The target is a CENP-V/GFA domain-containing protein from Trichomeriaceae.

Target sequence: MSSEHPEKITGGCLCGAIRYEILFDEGSAWPPMIGTCQCSMCRKWTGCLFSTDLVVEKTQISPDWDTFESFAQYESSPGTKRAFCSKCGSSLAWFNHDMPKDVIIFVGTIDEQFLMGKVLEGTVKETEHGKHFERGTGYAKKLTDASTAGNLYWQNAIPGVTDHLAGPKFLQHFIDKAPLPETTP

Starting minibinder: SIREEIERLLEEFAEDPDEEIFERLKRLIREFFEGNEEVAEFLIEQLEYMKKTKSRGLYARFIAYVLRRA

Modelled complex:
């Protein structure tokens, strides 16, 4: 049994106009670099209570996303551009000028077979509740384990809802050197 | 600056994970984050991971990213 990386992980937008492959080899990060964020910007941009971010090198990504007609970007702050599909609106990824060789992909855009595992051939059964089938092993646990890049804006974690994530927790970003203001303006 | 020295050493360490560079990086990271030991130790854990992986460039860039947001 091996915990080695997959050969590739695929994903894309809802409508299929943007499709990507993430290629892995012996020089690739595995377990993958994963972080989460519960800041209000990440919540609004993803439509989820927290983002789950996979960081990979641009050289792992095929094809170049600039080749997609619907590839669009929104500069949400200086040096940060958020990528989406202009046809269907899917939030795909973001880029930061301080990590110019890397792309940060939202884990929810990864195809289900890599998250949940492939349907095992010959296991589909009809039941009174619909189709039931078995799956092989997926990568969801590794693709959601924020041990490597941490859980950001933990001060916004919602008790009993979003407060049970693996990995180190940071109240805001990685830096909490300045104390929170104790007085109001 | 300490940040610039850390970034330079991270690039050197990514190319050749030398133990002397590693020890110097730990000292500089702790110095840079004086008063916030939790962040320093988190970054040192990432630095430890760099010793064990061939994906050292990604970790070097991540550490530099954290430094720039300090």
């Amino acid at each position: 049994m091996s915990s080695e990386h997959p050969e590739k992980i695929t994903g894309g937008c809802l409508c299929g106009a943007i499709r990507y492959e993430i290629l892995f080899d012996e020089g690739s990060a595995w377990p993958p670099m994963i972080g989460t964020c519960q800041c209000s910007m990440c919540r609004k941009w993803t439509g989820c209570l927290f983002s789950t971010d996979l960081v990979v090198e641009k050289t792992q990504i095929s094809p170049d996303w600039d080749t997609f007609e619907s590839f669009a970007q929104y500069e949400s702050s200086p040096g940060t551009k958020r990528a989406f599909c202009s046809k269907c609106g899917s939030s795909l990824a973001w880029f930061n000028h301080d990590m110019p060789k890397d792309v940060i992909i939202f884990v929810g855009t990864i195809d289900e077979q890599f998250l949940m595992g492939k349907v095992l051939e010959g296991t589909v059964k009809e039941t009174e509740h619909g189709k039931h089938f078995e799956r092989g092993t997926g990568y969801a646990k590794k693709l959601t384990d924020a041990s490597t890049a941490g859980n950001l804006y933990w001060q916004n974690a919602i008790p009993g809802v979003t407060d049970h994530l693996a990995g180190p927790k940071f109240l805001q970003h990685f830096i909490d050197k300045a104390p929170l203001p104790e007085t109001t303006p | 600056s300490i940040r610039e020295e850390i970034e330079r050493l991270l690039e050197e360490f990514a190319e050749d994970p030398d133990e002397e560079i590693f020890e110097r990086l730990k000292r500089l990271i702790r110095e840079f984050f004086e008063g916030n030991e939790e962040v320093a130790e988190f970054l040192i854990e990432q630095l430890e991971y760099m010793k064990k992986t061939k994906s050292r460039g990604l970790y070097a860039r991540f550490i530099a990213y954290v430094l720039r947001r300090a």

All structures and outcomes here are computed predictions, untested by experiment.

The first round makes two changes to the binder, L58→A and A70→S. L58, in the fourth helix, rests against the target's M33, while the terminal A70 only grazes the target's I175. The variant ranks far lower and cannot be placed reliably on the target, so the starting design remains the template, the best design so far. Shortening the leucine probably removes useful hydrophobic contact, though the two changes cannot be separated.

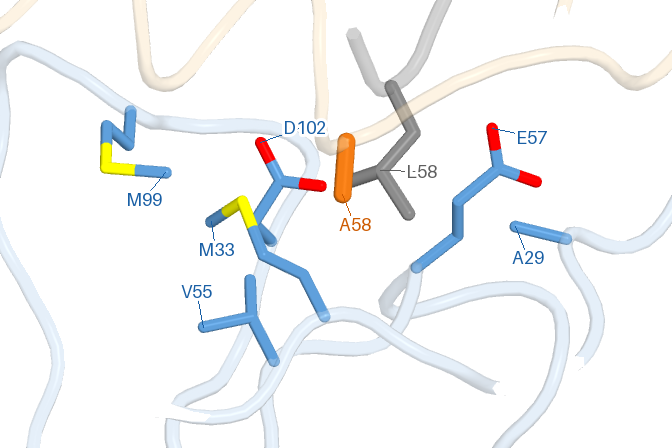
L58→A near the target's M33, V55 and E57, with the old side chain gray, the new one orange and target residues blue. Only one of the repeated predictions is pictured each time, with dashes for its possible hydrogen bonds; a bond that most other predictions lack is treated as absent in the text.

Next come V39→L and Q46→N in the third helix, with Y59→L and Y65→T in the fourth. On the target, V39 touches I175, Q46 touches T148, Y59 touches M33, and Y65 lies across N96, D98 and M99. This is a much poorer predicted binder, with no dependable pose. Losing two aromatic rings may leave too little surface against the target.

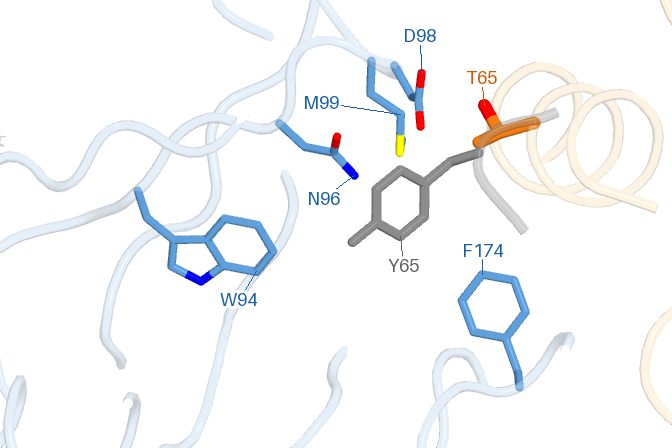
Y65→T beside the target's N96, D98 and M99.

Round three combines F42→H, L58→M, Y59→W and R61→E. F42 sits among the target's T148, A149, P168, F170 and F174. L58 and Y59 share its M33, and R61 forms salt bridges with its E57 and D102. The set is predicted to destabilize the complex severely, leaving the binding mode uncertain. Plausibly, glutamate repels the acids that arginine attracted, and histidine is too polar for its surroundings.

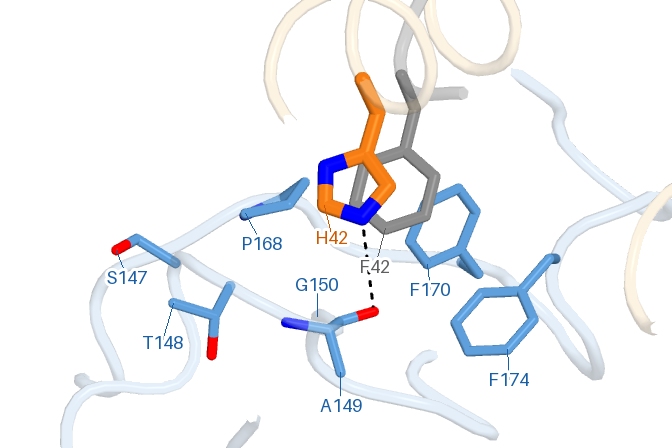
F42→H among the target's A149, P168, F170 and F174.

Y59→G, F62→L, Y65→F and A70→S follow. Y59 and F62 both meet the target's M33, with F62 also reaching A149 and F174; Y65 covers the target's N96, D98 and M99, and A70 skims I175. The design falls far below the template and finds no convincing position. Glycine tends to loosen a helix, and together with the smaller leucine it may uncover M33.

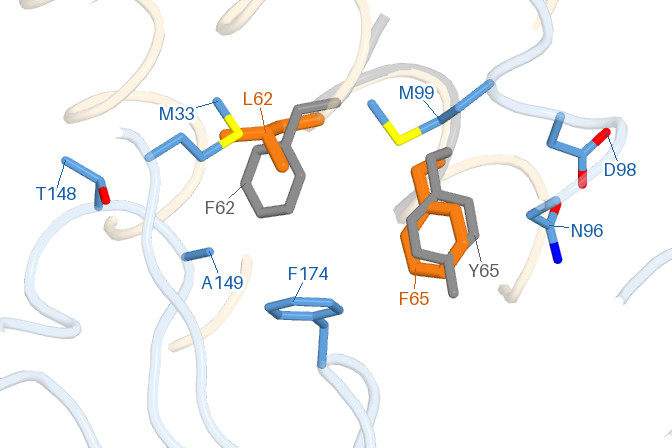
Y65→F and F62→L, overlaid on the template's pose, near the target's M33, M99 and F174.

Round five tries Y65→M and R69→Q, near the end of the fourth helix. Y65 lies on the target's N96, D98 and M99, whereas R69 hardly reaches N96 and I175. The result is a better predicted binder and becomes the template. M65 keeps the target's D98 and M99 and adds F174, while Q69 settles against I175. A flexible methionine and a shorter, neutral glutamine may fit this hydrophobic surface more closely.

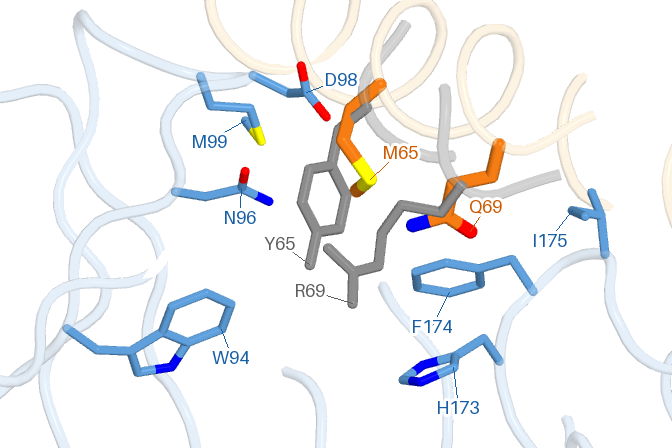
Y65→M and R69→Q beside the target's D98, M99, F174 and I175.

The new template receives F33→P, F42→I, Y59→F and F62→N. F33, in the second helix, leans on the target's I175. F42 contacts the target's A149, P168, F170 and F174, Y59 its M33, and F62 its M33, M99, A149 and F174. The ranking drops steeply, and no trustworthy pose emerges. Proline could distort the helix, and replacing the rings at 42 and 62 probably strips away much hydrophobic packing.

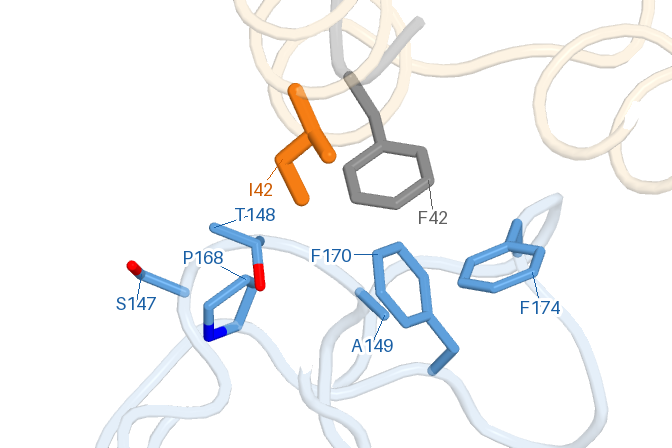
F42→I near the target's A149, P168, F170 and F174.

Round seven pairs F42→Y with R56→N. F42 occupies the patch formed by the target's A149, P168, F170 and F174; the binder's R56 has no lasting contact. The pair ranks lower. N56 stays clear of the target, while Y42 hydrogen-bonds to the backbone of T148 and A149 but loses F174. The added hydroxyl seems to shift the ring out of a better hydrophobic fit.

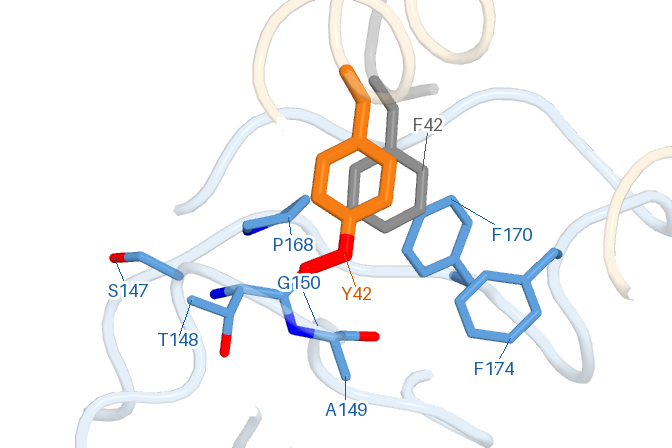
F42→Y beside the target's T148, A149, P168 and F170.

Then come F33→H, at a residue touching the target's I175, and R56→I, at one with no steady partner. A poorer predicted binder results. Neither new side chain holds on to the target. Losing the nonpolar contact with I175 may contribute, although an effect on the binder's own fold is also possible.

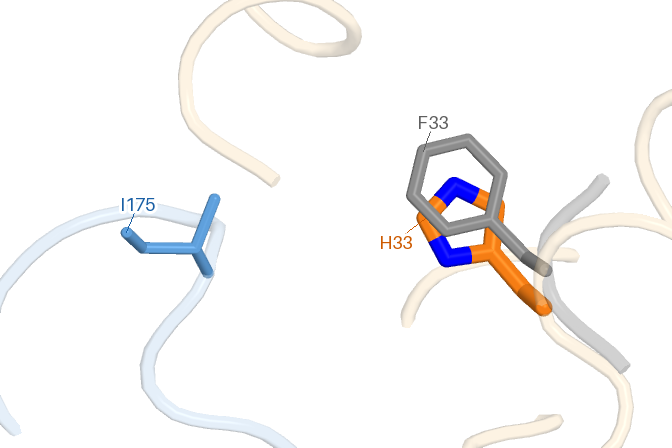
F33→H near the target's I175.

In round nine the changes are N36→T and R61→K. N36, in a loop, touches the target's A178, while R61 pairs with its E57 and D102 and lies against K101. The variant ranks much lower, with its placement unresolved. Lysine preserves the charge but lacks arginine's broad, forked tip, which may be needed to span both acids. The loop change could also be responsible.

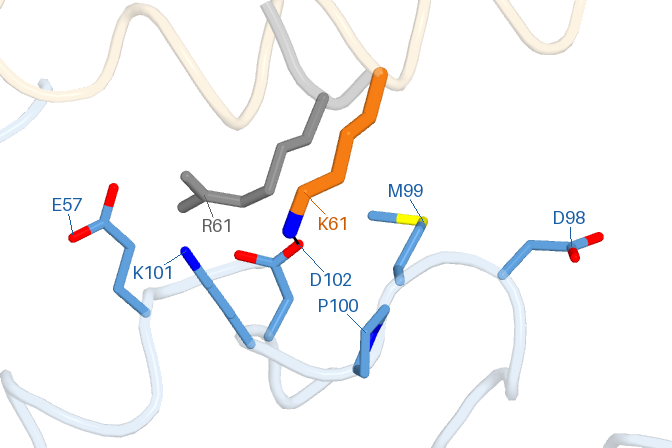
R61→K near the target's E57, K101 and D102.

R3→E and Q46→K are tested next. R3, in the first helix, makes no regular target contact, and Q46 hydrogen-bonds to the backbone of the target's T148. The ranking is essentially unchanged, so the template stays. E3 also makes no contact. K46 bonds to the backbone of both S147 and T148, but the binder's F42 slips off the target's F174, among other shifts, so gains and losses may cancel.

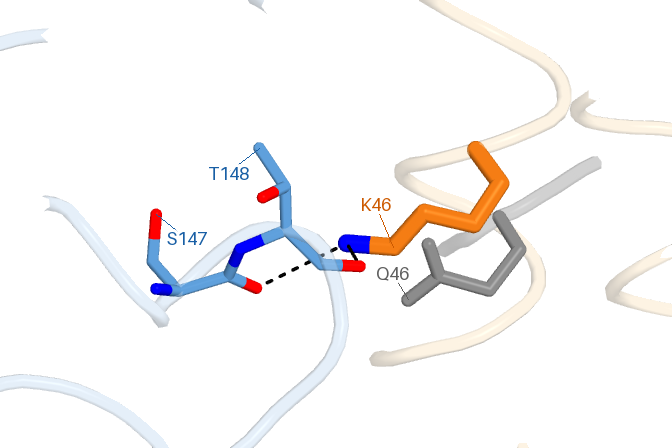
Q46→K beside the target's S147 and T148.

Round eleven alters the third helix with E38→Y and Y49→R. E38 touches the target's P179, and Y49 its T148. Together they are predicted to stabilize the complex, and both enter the template. Y38 retains P179, spreads onto the target's P168 and F170, and hydrogen-bonds to the backbone of K169. R49 keeps T148 and bonds to the backbone there and at S147. Each looks well matched: a ring for prolines and phenylalanine, and a hydrogen-bond donor for an exposed loop.

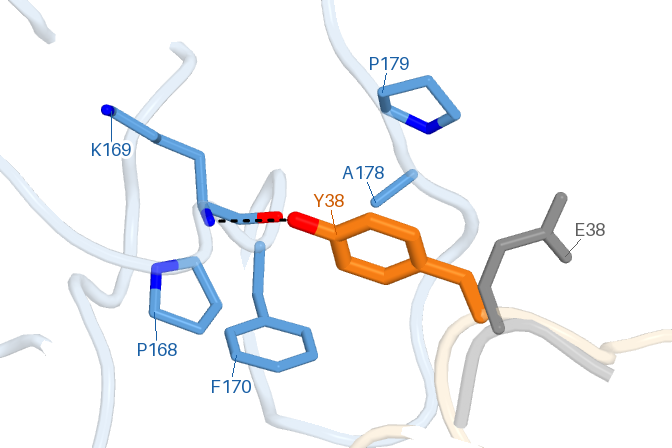
E38→Y beside the target's P168, K169, F170 and P179.

The following round brings F33→Y, F62→L, M65→F and Q69→S. F33 now just brushes the target's I175. F62 contacts the target's M33, M99, A149 and F174, M65 its D98, M99 and F174, and Q69 its F174 and I175. This design is a far poorer predicted binder. F65 keeps methionine's partners and adds N96, but L62 retains only M33, S69 scarcely meets I175, and Y33 has no steady contact. The smaller side chains at 62 and 69 likely leave gaps.

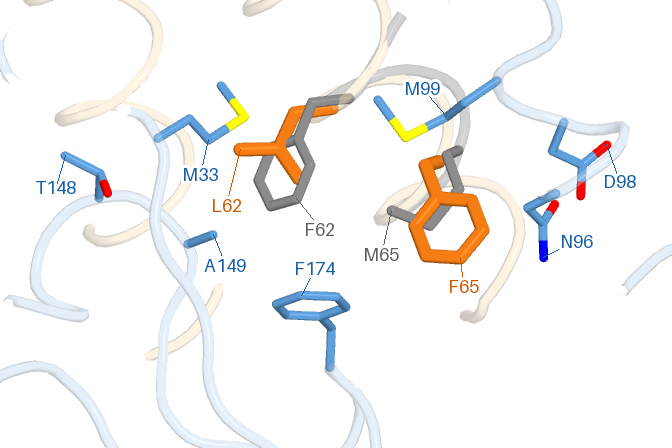
M65→F and F62→L near the target's M33, M99, A149 and F174.

Round thirteen introduces F22→V, E45→P, Q46→N and S55→N. F22 and E45 have no consistent target partners. Q46 bonds to the backbone of the target's T148, and S55, in the loop before the fourth helix, bonds to the backbone of its G27 and A29. The combination ranks higher, and all four changes carry forward. N46 preserves its bond. N55 gives up G27, keeps A29 and adds hydrogen bonds to the target's E57 and Q60, while the binder's T53 also gains a bond to A29. This network is a plausible source of the gain. Contacts reveal nothing about V22 or P45, and proline is usually unwelcome in a helix.

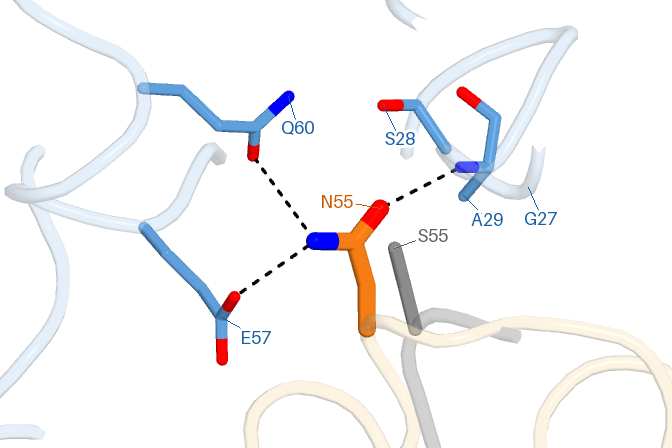
S55→N among the target's G27, A29, E57 and Q60.

Y38→E and N55→D are then applied. Y38 lies on the target's P168 and F170 and bonds to the K169 backbone; N55 bonds to its A29, E57 and Q60. The changes are predicted to destabilize the complex. E38 merely skims the target's A178 and L180. D55 keeps A29 but loses the other bonds, and its negative charge sits near E57. Both lost packing and repulsion probably count.

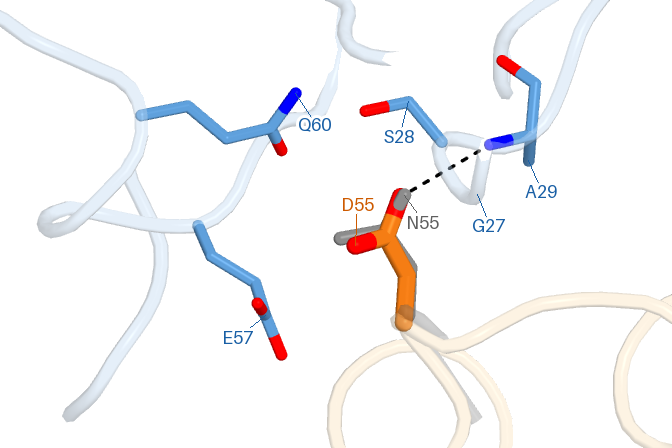
N55→D near the target's S28, A29, E57 and Q60.

Round fifteen makes the changes V39→Y, F42→I, K54→A and F62→R. V39 touches the target's I175, F42 and F62 both contact its A149 and F174, and K54 forms a salt bridge with its D25. The variant ranks far lower and has no credible pose. Putting a charge into the hydrophobic center is a likely cause, though any of the other changes could add to it.

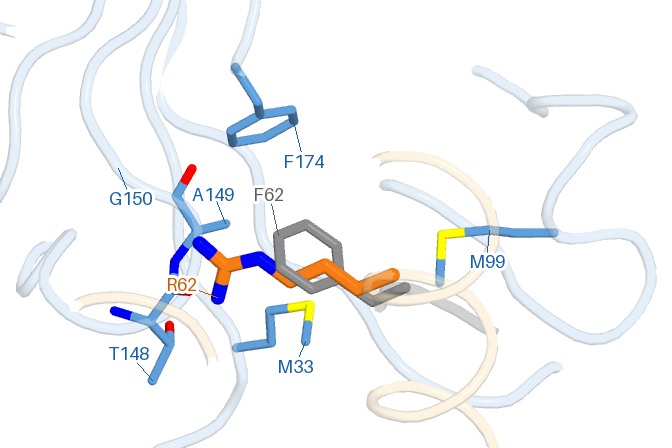
F62→R, overlaid on the template's pose, near the target's M33, M99, A149 and F174.

Next are N46→D and V66→A. N46 bonds to the backbone of the target's T148, and V66 rests on its F174. The template remains ahead, as this pair ranks lower. A66 still reaches F174, but D46 loses its bond, and the binder's R49 and T53 lose contacts too. Aspartate's side chain cannot donate a hydrogen bond to a backbone carbonyl, which may explain the decline.

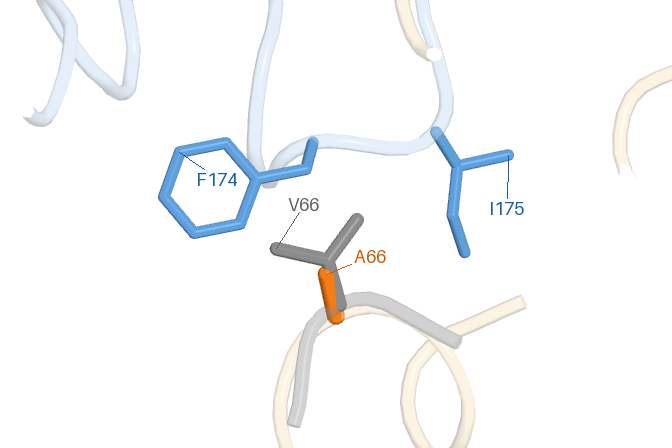
V66→A beside the target's F174 and I175.

Round seventeen combines F42→Y with R68→L. F42 is surrounded by the target's T148, A149, P168, F170 and F174, while R68 holds its D98 through a salt bridge and a backbone hydrogen bond. This is a poorer predicted binder. L68 only rests against D98. Y42 bonds along the target's backbone from A146 to G150 but leaves F170 and F174. As in round seven, new hydrogen bonds apparently fail to repay lost aromatic packing, and here a salt bridge goes as well.

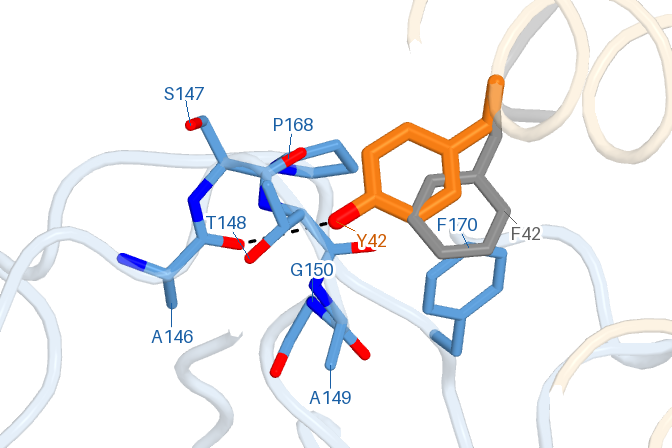
F42→Y beside the target's A146 to G150, P168 and F170.

Round eighteen tries N55→S, L58→G, Y59→F and F62→I. N55 bonds to the target's A29, E57 and Q60. L58, Y59 and F62 cluster on the target's M33, with L58 also reaching its V55, V56, E57 and D102. The set is predicted to destabilize the complex greatly, and the pose becomes unreliable. Glycine and isoleucine probably hollow out the cluster while serine weakens the neighboring polar network.

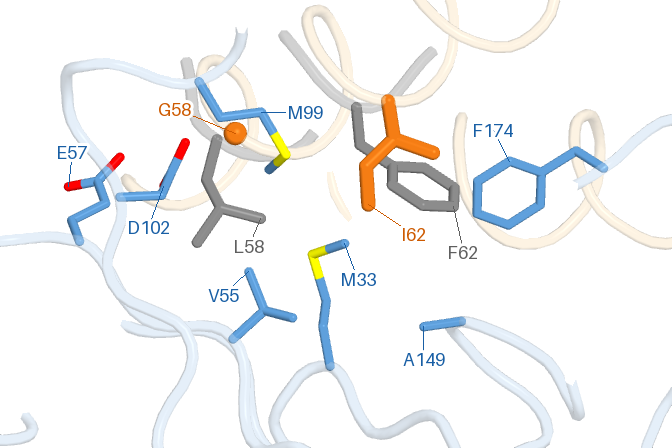
F62→I and L58→G near the target's M33, V55, A149 and F174.

The best design is the template from round thirteen, a far better predicted binder than the start, with a confidently modelled interface. It carries F22→V, E38→Y, E45→P, Q46→N, Y49→R, S55→N, Y65→M and R69→Q.

Final sequence: SIREEIERLLEEFAEDPDEEIVERLKRLIREFFEGNEYVAEFLIPNLERMKKTKNRGLYARFIAMVLRQA

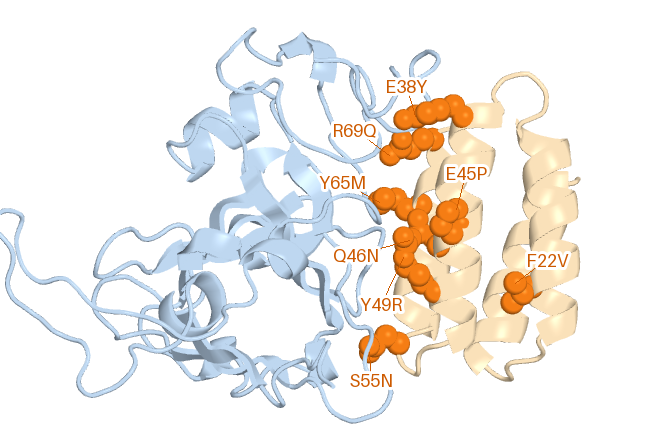
The final complex, with the target pale blue, the binder pale orange and side chains that differ from the start as orange spheres.

Since changes always came in groups, the lessons for single positions are inferences. The predictions favor a hydrophobic center, with binder F42 and F62 against the target's A149 and F174, and binder L58 and Y59 over its M33. Around this, they favor tyrosine at 38 for the target's P168 and F170, and M65, V66 and Q69 along its F174.

At the polar edges, the predictions favor arginines at binder positions 61 and 68, facing the target's E57, D102 and D98, and lysine at 54 near its D25. Hydrogen-bond donors suit positions 46 and 49, beside the target's T148, and a neutral asparagine suits 55, between its A29, E57 and Q60. They disfavor acids at 46, 55 and 61, smaller or more polar residues at 42, 58 and 62, and even an added hydroxyl at 42.